Antibody Fv design against a Flavobacteriales barstar (barnase inhibitor) domain-containing protein

Target sequence: MYKTQIDCSEINSKLDFMRAMDKAFVFPPYFGENWGALSECMRDMYWINDSEIVLEIKESNLLIGKLKFEIIAFFEDLRSYLNRSDNQSETSKHFDFVLID

Starting Fv, numbered sequentially along each chain: VH: EVQLVESGGGLVQPGRSLRLSCAASGFTFRNNIMHWVRQAPGKGLEWVSGIFKHGFYTGYADSVKGRFTISRDNAKNSLYLQMNSLRAEDTALYYCAKERPIKGKPYPAMDVWGQGTMVTVSS VL: DIQMTQSPSSVSASVGDRVTITCRATQGIRDYLAWYQQKPGKAPKLLIYAANTLQSGVPSRFSGSGSGTDFTLTISSLQPEDFATYYCQQLYSLPFTFGGGTKVEIK

Computed backbone of the complex, before any changes:
């Protein structure tokens, strides 16, 4: 199981979030700090050998407004995509995220 | 057999547009990052553009940024390059290339190439 | 953007010679470096990825070394079919730039 975390006390912008995700998942060096690059990386995670992935989101109540909505929507969409019933190959990832306040 | 076949090249005037296509077969296209690479006559290779598996992330060489658009249709196993505002310096043989299949922690490299389609931009 | 400088631009050598081609990046790219061979009128062929890993089906006389900024492709015993132009490419950061190429001519 790959278990990692981001701390929302350090996240005041989209760029802060992208950098927190890069640190938490150790993206390939060509990772762009944008939603499209994040979506491509997180839908694949080929550099991570584990099949089960858990992200802990600490201090999530410190996120507010549009940024909070975008982040939560992103993770909900990602979870639905990765955990779909027809995604059961040996290389398939199972993803969950947990809000820890 | 893994195969990439480019098409859509031709002779065009400066300022005009062309759309290149690349038909893929023999592999699971939707699972592969795809690239366009060009080679001007008698010159070296130049990376032009790349597109990730779902099309959410793309990259461009500075020389084509804002003028060229890479896209893919995973249902049709096809890669495209829309080339607008063409210039004489865009004259080249345009290759379609596939990145290596990825398992574990692989390093990227272009392991299969098409034969190329020639684009000539001239008055 | 990361620039890749290859040297020499050309080399003329005899069958059986050891040939060394170098590639330098303007900044560190770790081992995200590939080598390609291109014969006249043909598409490029992948030789080496990850700086030193031989692609399947490539003869063992080809080898790659280096990391960071300085990289070397070596042909241990040049064969007639090795007449070609060789390119390095960094795949560390966009745009994924190529070196200028090295033409290997066989006497």

All structures and effects here are computed, not measured, and come from comparing predicted interfaces.

Round 1. The change is heavy-chain H54R, in CDR-H2. The histidine lies against E40 and R43 on a target helix, and its backbone hydrogen-bonds to E40. Here H54R lowers predicted binding, and the starting design remains the reference. The variant has no reliable pose, so its contacts are unknown. A compact ring may fit beside these two charged side chains better than a long arginine, which could also be repelled by target R43.

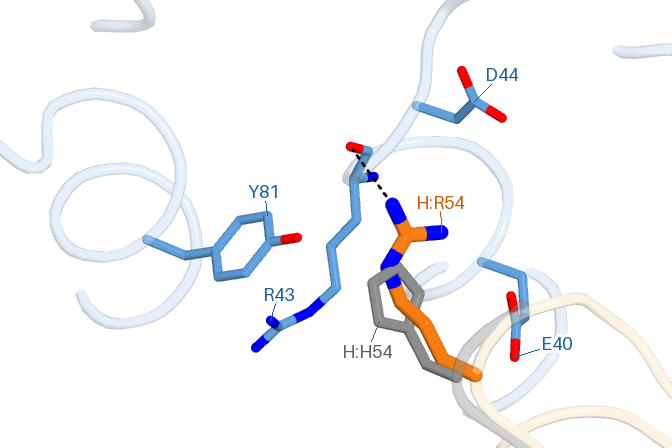
Heavy-chain H54R near target E40, R43, D44 and Y81, with the old side chain in gray, the new one in orange and target residues in blue. Only one of the repeated predictions is pictured each time, with dashes for its possible hydrogen bonds; a bond that most other predictions lack is treated as absent in the text.

Round 2. Heavy-chain H54R/F56R pairs the same change with a second in CDR-H2. F56 covers target G36, S39, E40 and R43 and, like H54, makes a backbone hydrogen bond to E40. Predicted affinity for H54R/F56R is sharply down, and both are dropped. The complex cannot be modelled with confidence. The loss exceeds that of H54R alone, suggesting a further cost from trading a flat nonpolar cover for another positive charge near target R43.

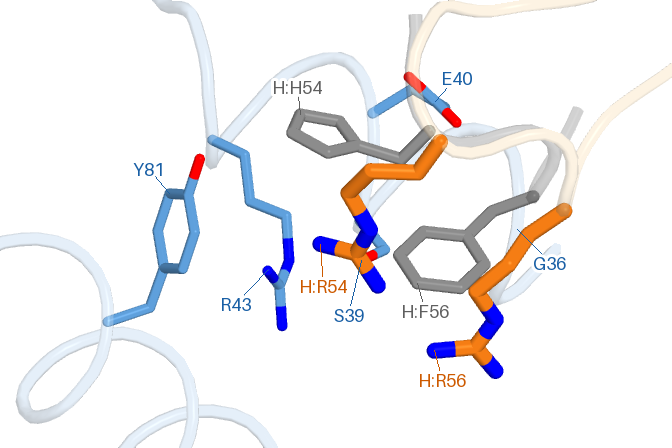
Heavy-chain H54R/F56R laid onto the reference pose, with target G36, S39, E40, R43 and Y81.

Round 3. Light-chain Y92G alters a CDR-L3 tyrosine that rests on target P29 and shares a backbone-to-backbone hydrogen bond with target Y30. The model gives impaired binding for Y92G, so the tyrosine stays. No dependable pose emerges. Aromatic rings stack well on proline, and glycine probably both forfeits that packing and loosens the backbone that makes the bond.

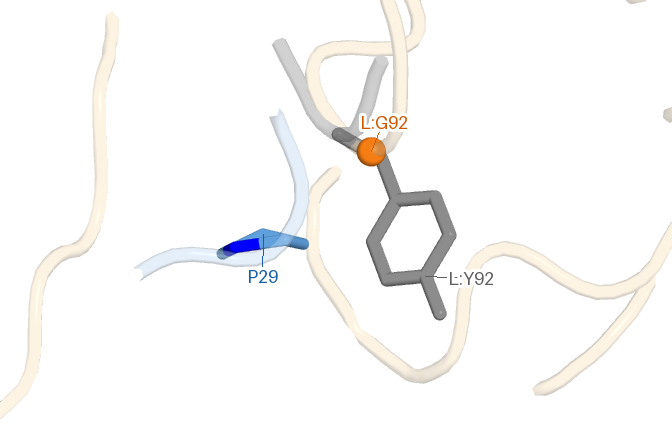
Light-chain Y92G beside target P29.

Round 4. Light-chain S93T/L94P changes the next two CDR-L3 positions. S93 only grazes target Y30, and L94 has no consistent contact. Incorporating S93T/L94P is expected to reduce affinity, and the pair is set aside. The pose is uncertain, and the sparse original contacts do not explain the loss. A branched threonine or a rigid proline might reshape the loop, but their effects cannot be separated.

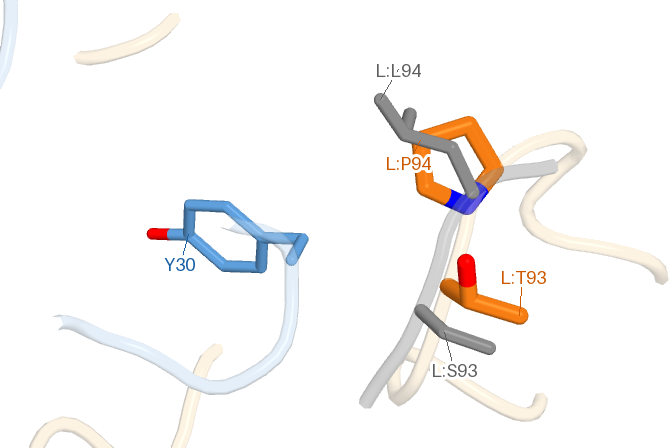
Light-chain S93T/L94P with target Y30.

Round 5. Heavy-chain G104M adds a side chain in CDR-H3, where the glycine brushes target Y46, W47 and N49. The likely effect of G104M is that modelled binding gets neither stronger nor weaker, and the reference stands. Methionine touches the same residues just as lightly. There seems to be room here, but no pocket for it to fill.

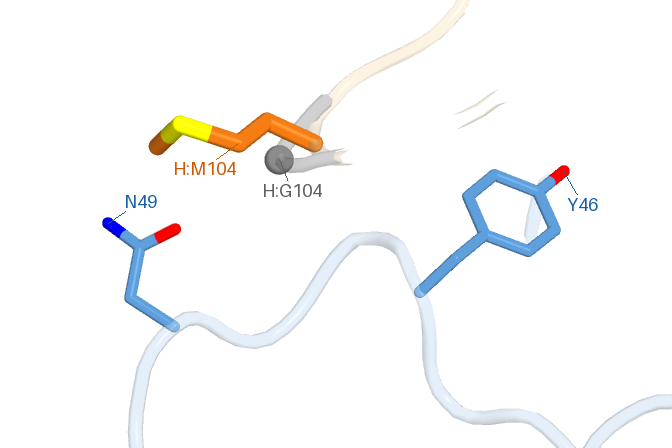
Heavy-chain G104M near target Y46 and N49.

Round 6. In light-chain Y32E/S93G, the CDR-L1 tyrosine being replaced sits against target P29, while the serine has only slight contact with target Y30. After Y32E/S93G, the binder is predicted to bind more loosely, and neither change is kept. Its placement on the target is unreliable. Glutamate is a poor substitute for a ring against nonpolar proline, though added flexibility from the glycine could also contribute.

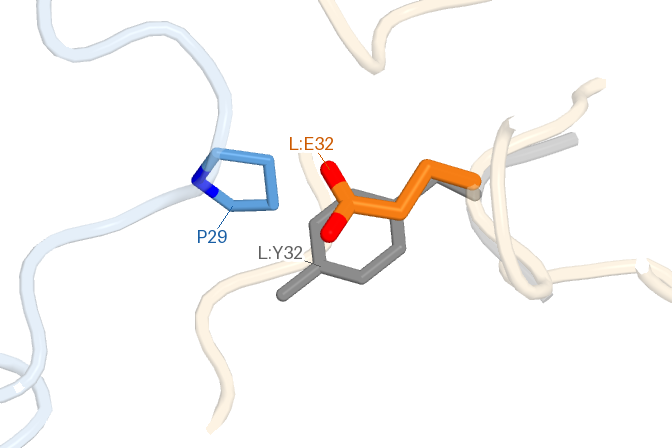
Light-chain Y32E beside target P29.

Round 7. Light-chain F96W enlarges a CDR-L3 ring that contacts target Y30. Here F96W raises predicted binding, and this design becomes the reference. Tryptophan keeps the contact with target Y30, and light-chain R30 now settles against target P29. The broader ring plausibly fills the space beside the tyrosine more completely and seats the light chain better on this target loop.

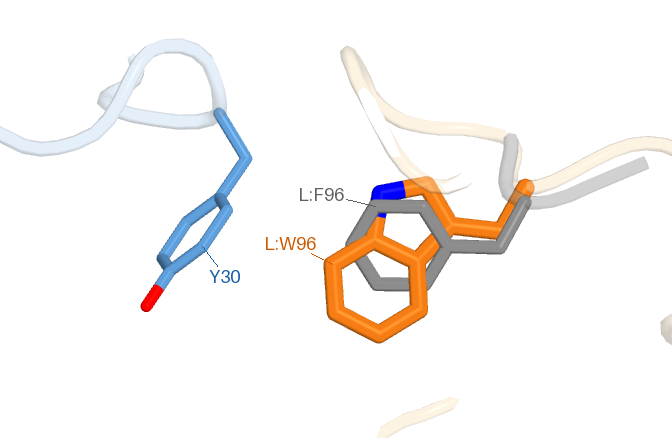
Light-chain F96W with target Y30.

Round 8. Light-chain Y32R puts a positive charge in place of the ring that lies on target P29. Affinity for Y32R is computed to fall steeply, so the change is discarded. The model finds no trustworthy pose. Together with round 6, this suggests that the proline needs an aromatic face that a flexible charged side chain cannot supply.

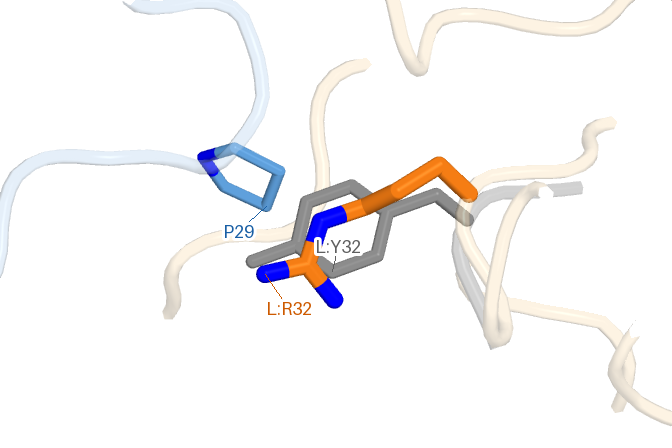
Light-chain Y32R beside target P29.

Round 9. Heavy-chain F52R/I102T changes two loops. F52, in CDR-H2, spans target Y30 and E40, and I102, in CDR-H3, leans on target Y46. The model shows severely impaired binding for F52R/I102T, and the reference is unchanged. The new contacts cannot be established. Both changes make a nonpolar contact more polar, so either could be responsible, and any attraction between arginine and target E40 appears insufficient to compensate.

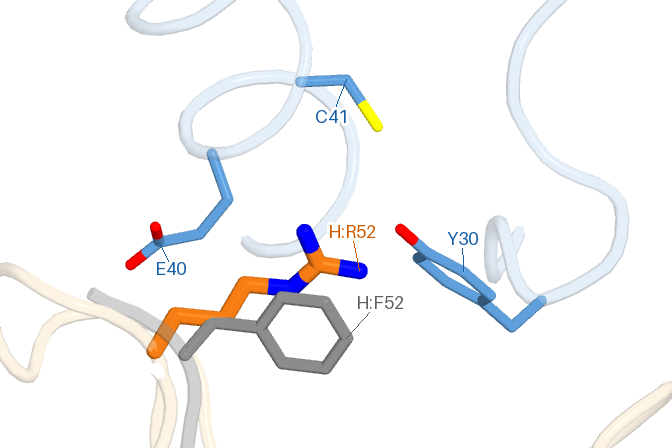
Heavy-chain F52R laid onto the reference pose, with target Y30, E40 and C41.

Round 10. Heavy-chain F52L/H54K replaces two CDR-H2 rings, F52 against target Y30 and E40, and H54 against target E40 and R43. Incorporating F52L/H54K is predicted to reduce affinity greatly, and both are rejected. Again the pose is unresolved. Leucine keeps the hydrophobicity but loses the flat face, while lysine may share arginine's drawbacks at position 54. Neither can be blamed individually.

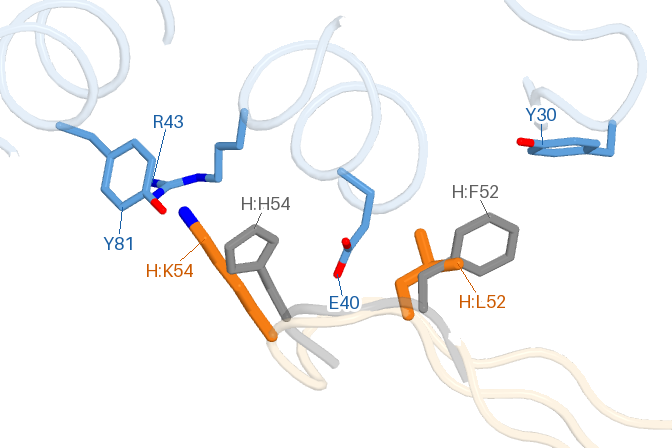
Heavy-chain F52L/H54K laid onto the reference pose, with target Y30, E40, R43 and Y81.

Round 11. Heavy-chain P106K/P108L replaces two CDR-H3 prolines. P106 rests on target Y46, and P108 makes no lasting contact. The expected effect of P106K/P108L is that binding gets much stronger, and the pair joins light-chain F96W in the reference. K106 lies along target V26, F27, P28 and W47, hydrogen-bonds to the backbone of V26, and bonds to target Y46 through its own backbone. L108 reaches target Y30. Heavy-chain P101 takes over from I102 against target Y46, heavy-chain H54 gains a hydrogen bond to target Y81, and light-chain R30 leaves target P29. Removing the prolines may let the loop mould to the target, with lysine offering a nonpolar stem for packing and an amine for a backbone carbonyl. The gain belongs to the pair, since neither is tested alone.

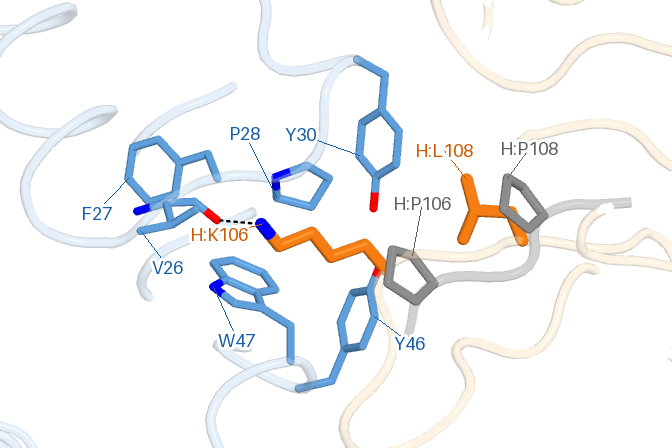
Heavy-chain P106K/P108L with target V26, F27, P28, Y30, Y46 and W47.

Round 12. Heavy-chain H54D alters the histidine that now hydrogen-bonds to target E40 and Y81 as well as packing against E40 and R43. After H54D, the binder is expected to bind far more loosely, so histidine is retained. No confident arrangement is found. Aspartate may be repelled by target E40, but arginine also does poorly here, so the simpler inference is that the site favors histidine's shape and hydrogen bonding over a full charge of either sign.

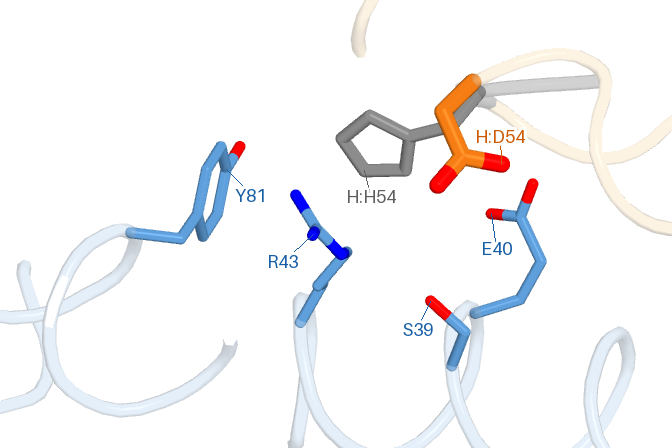
Heavy-chain H54D laid onto the reference pose, with target S39, E40, R43 and Y81.

Round 13. Light-chain Y92M revisits the tyrosine that contacts target P29 and bonds to the backbone of target Y30. Here Y92M weakens predicted binding and is not carried forward. Methionine still touches the proline, but the backbone hydrogen bond disappears. Given the glycine result too, the ring probably helps hold the main chain in position for that bond.

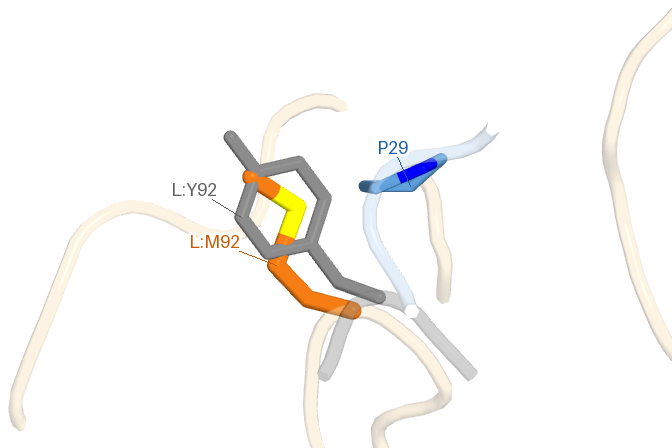
Light-chain Y92M beside target P29.

Round 14. Heavy-chain L108I swaps the leucine on target Y30 for its isomer. Predicted affinity for L108I is essentially flat, and leucine stays. Isoleucine makes no stable target contact, and heavy-chain K106 loses its hydrogen bond to target V26 and its packing on V26 and P28. The contacts do not explain why so little changes, though these particular ones may be dispensable.

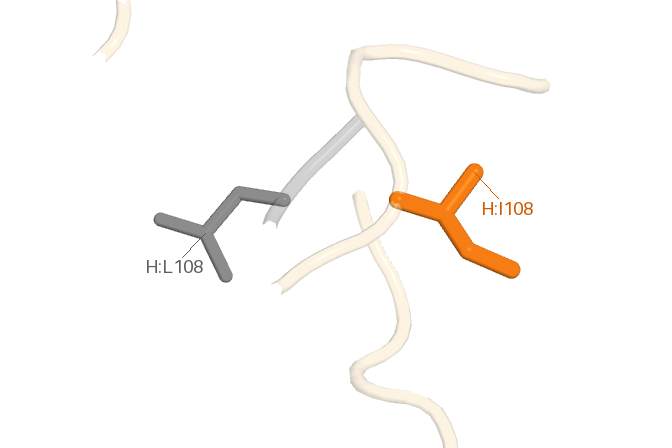
Heavy-chain L108I, with the old binder laid onto the new pose and no target residue close enough to draw.

Round 15. Heavy-chain K105S shortens a CDR-H3 residue that only skims target Y46 and W47. The model gives improved binding for K105S, which enters the reference. Serine is just as peripheral, but neighboring K106 gains a backbone hydrogen bond to target Y30, while heavy-chain H54 gives up its side-chain bonds to target E40 and Y81. The benefit is probably indirect, with a small uncharged residue letting the loop settle differently.

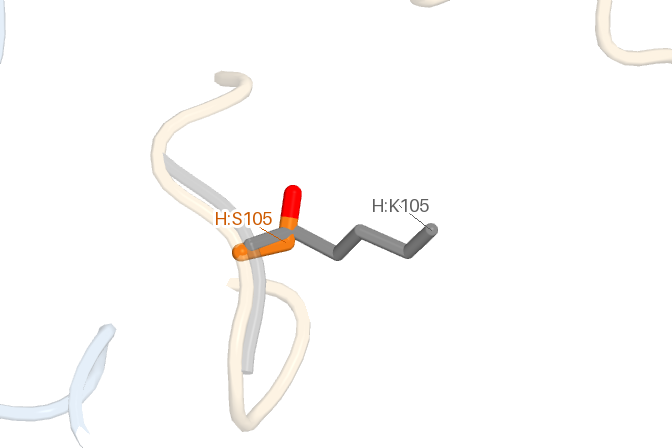
Heavy-chain K105S, with no target residue close enough to draw.

Round 16. Heavy-chain F56M/G104L changes the ring over target G36, S39, E40 and R43, and a glycine that now shares a backbone hydrogen bond with target Y46. Incorporating F56M/G104L is not expected to alter affinity appreciably, so the reference holds. M56 loses target S39 but keeps the other contacts, including the backbone bond to E40. L104 preserves the bond to target Y46 and adds packing on target N49. Heavy-chain I102 regains target Y46, while K106 stops packing on target V26. Both positions appear to tolerate a nonpolar replacement, although small opposing effects could be cancelling.

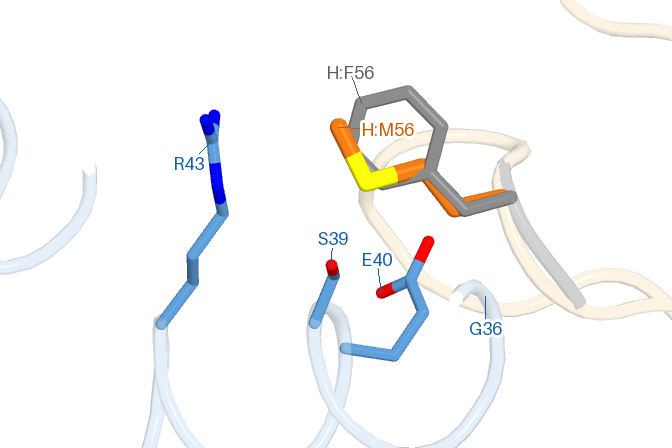
Heavy-chain F56M with target G36, S39, E40 and R43.

Round 17. Heavy-chain F56M is now made alone, replacing the same ring on the target helix. The modelled effect of F56M is that binding stays about the same, and phenylalanine is kept. Methionine covers target G36 and E40 and retains the backbone bond to E40, but no longer packs on S39 or R43. Nonpolar cover and the backbone bond seem to matter more here than aromaticity.

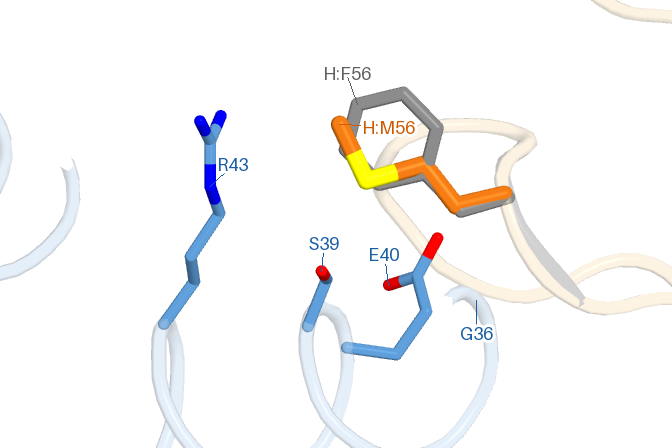
Heavy-chain F56M on its own, with target G36, S39, E40 and R43.

Round 18. Light-chain Y32E, this time without S93G, replaces the tyrosine on target P29. After Y32E, the binder is predicted to bind much more loosely, and the reference is kept. Glutamate scarcely reaches the proline. Heavy-chain Y57 stops packing on target G32, and heavy-chain K106 loses target F27 and its backbone bond to target Y30, although heavy-chain H54 recovers its bonds to target E40 and Y81. With both charges doing badly here, the ring probably helps seat this whole target loop against the Fv.

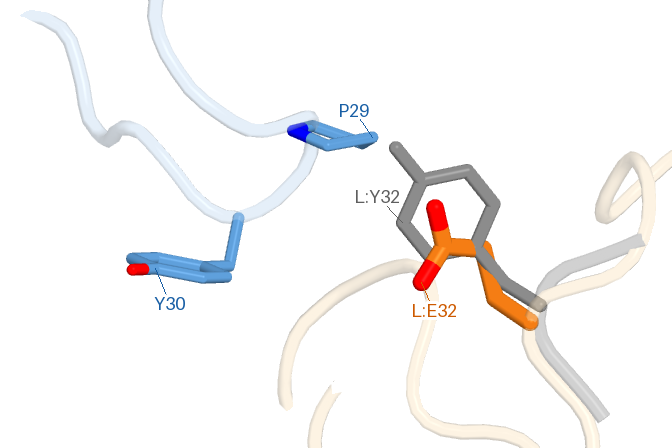
Light-chain Y32E with target P29 and Y30.

The best design overall is the reference from round 15, carrying heavy-chain K105S/P106K/P108L and light-chain F96W. Its interface is modelled with confidence, and it is predicted to bind far better than the starting design.

Final Fv: VH: EVQLVESGGGLVQPGRSLRLSCAASGFTFRNNIMHWVRQAPGKGLEWVSGIFKHGFYTGYADSVKGRFTISRDNAKNSLYLQMNSLRAEDTALYYCAKERPIKGSKYLAMDVWGQGTMVTVSS VL: DIQMTQSPSSVSASVGDRVTITCRATQGIRDYLAWYQQKPGKAPKLLIYAANTLQSGVPSRFSGSGSGTDFTLTISSLQPEDFATYYCQQLYSLPWTFGGGTKVEIK

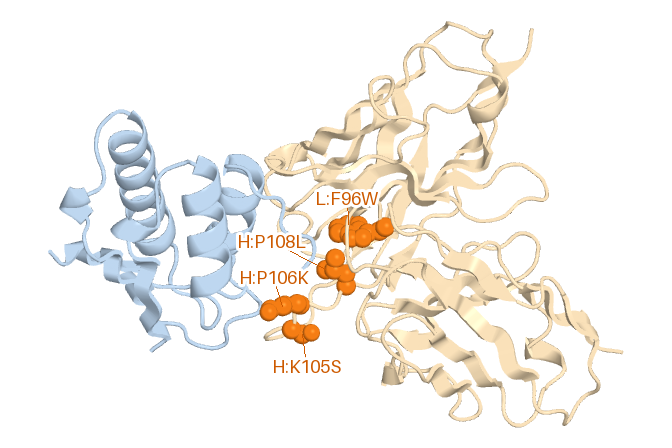
The whole final complex, with the target in pale blue, the binder in pale orange and side chains that differ from the start as orange spheres.

The predictions favor a binder that surrounds target P29 and Y30 with rings. Light-chain Y32 and Y92 cover the proline, with Y92 also making a backbone bond to target Y30. Light-chain W96 and heavy-chain F52 pack on that tyrosine, and tryptophan outperforms phenylalanine at 96. F52 is changed only in pairs, so its own importance is less certain.

On the target helix, the favored arrangement has the backbone of heavy-chain residues 53 to 56 hydrogen-bonding to target E40, with histidine at 54 and a nonpolar phenylalanine or methionine at 56. Heavy-chain K53 forms a salt bridge with target D44, and heavy-chain Y57 bonds to the backbone of target Y30 and G32, though neither is varied. In CDR-H3, the predictions favor serine at 105 and lysine at 106, lying along target V26 to P28 and W47, paired with leucine or isoleucine at 108. Extra bulk at heavy-chain 104 is tolerated without evident gain.

The predictions argue against charged side chains at light-chain 32 or heavy-chain 54, against giving up the ring at light-chain 92, and against the light-chain S93T/L94P pair. Although the target displays acidic residues, every variant that adds a positive charge to CDR-H2 is predicted to bind less well.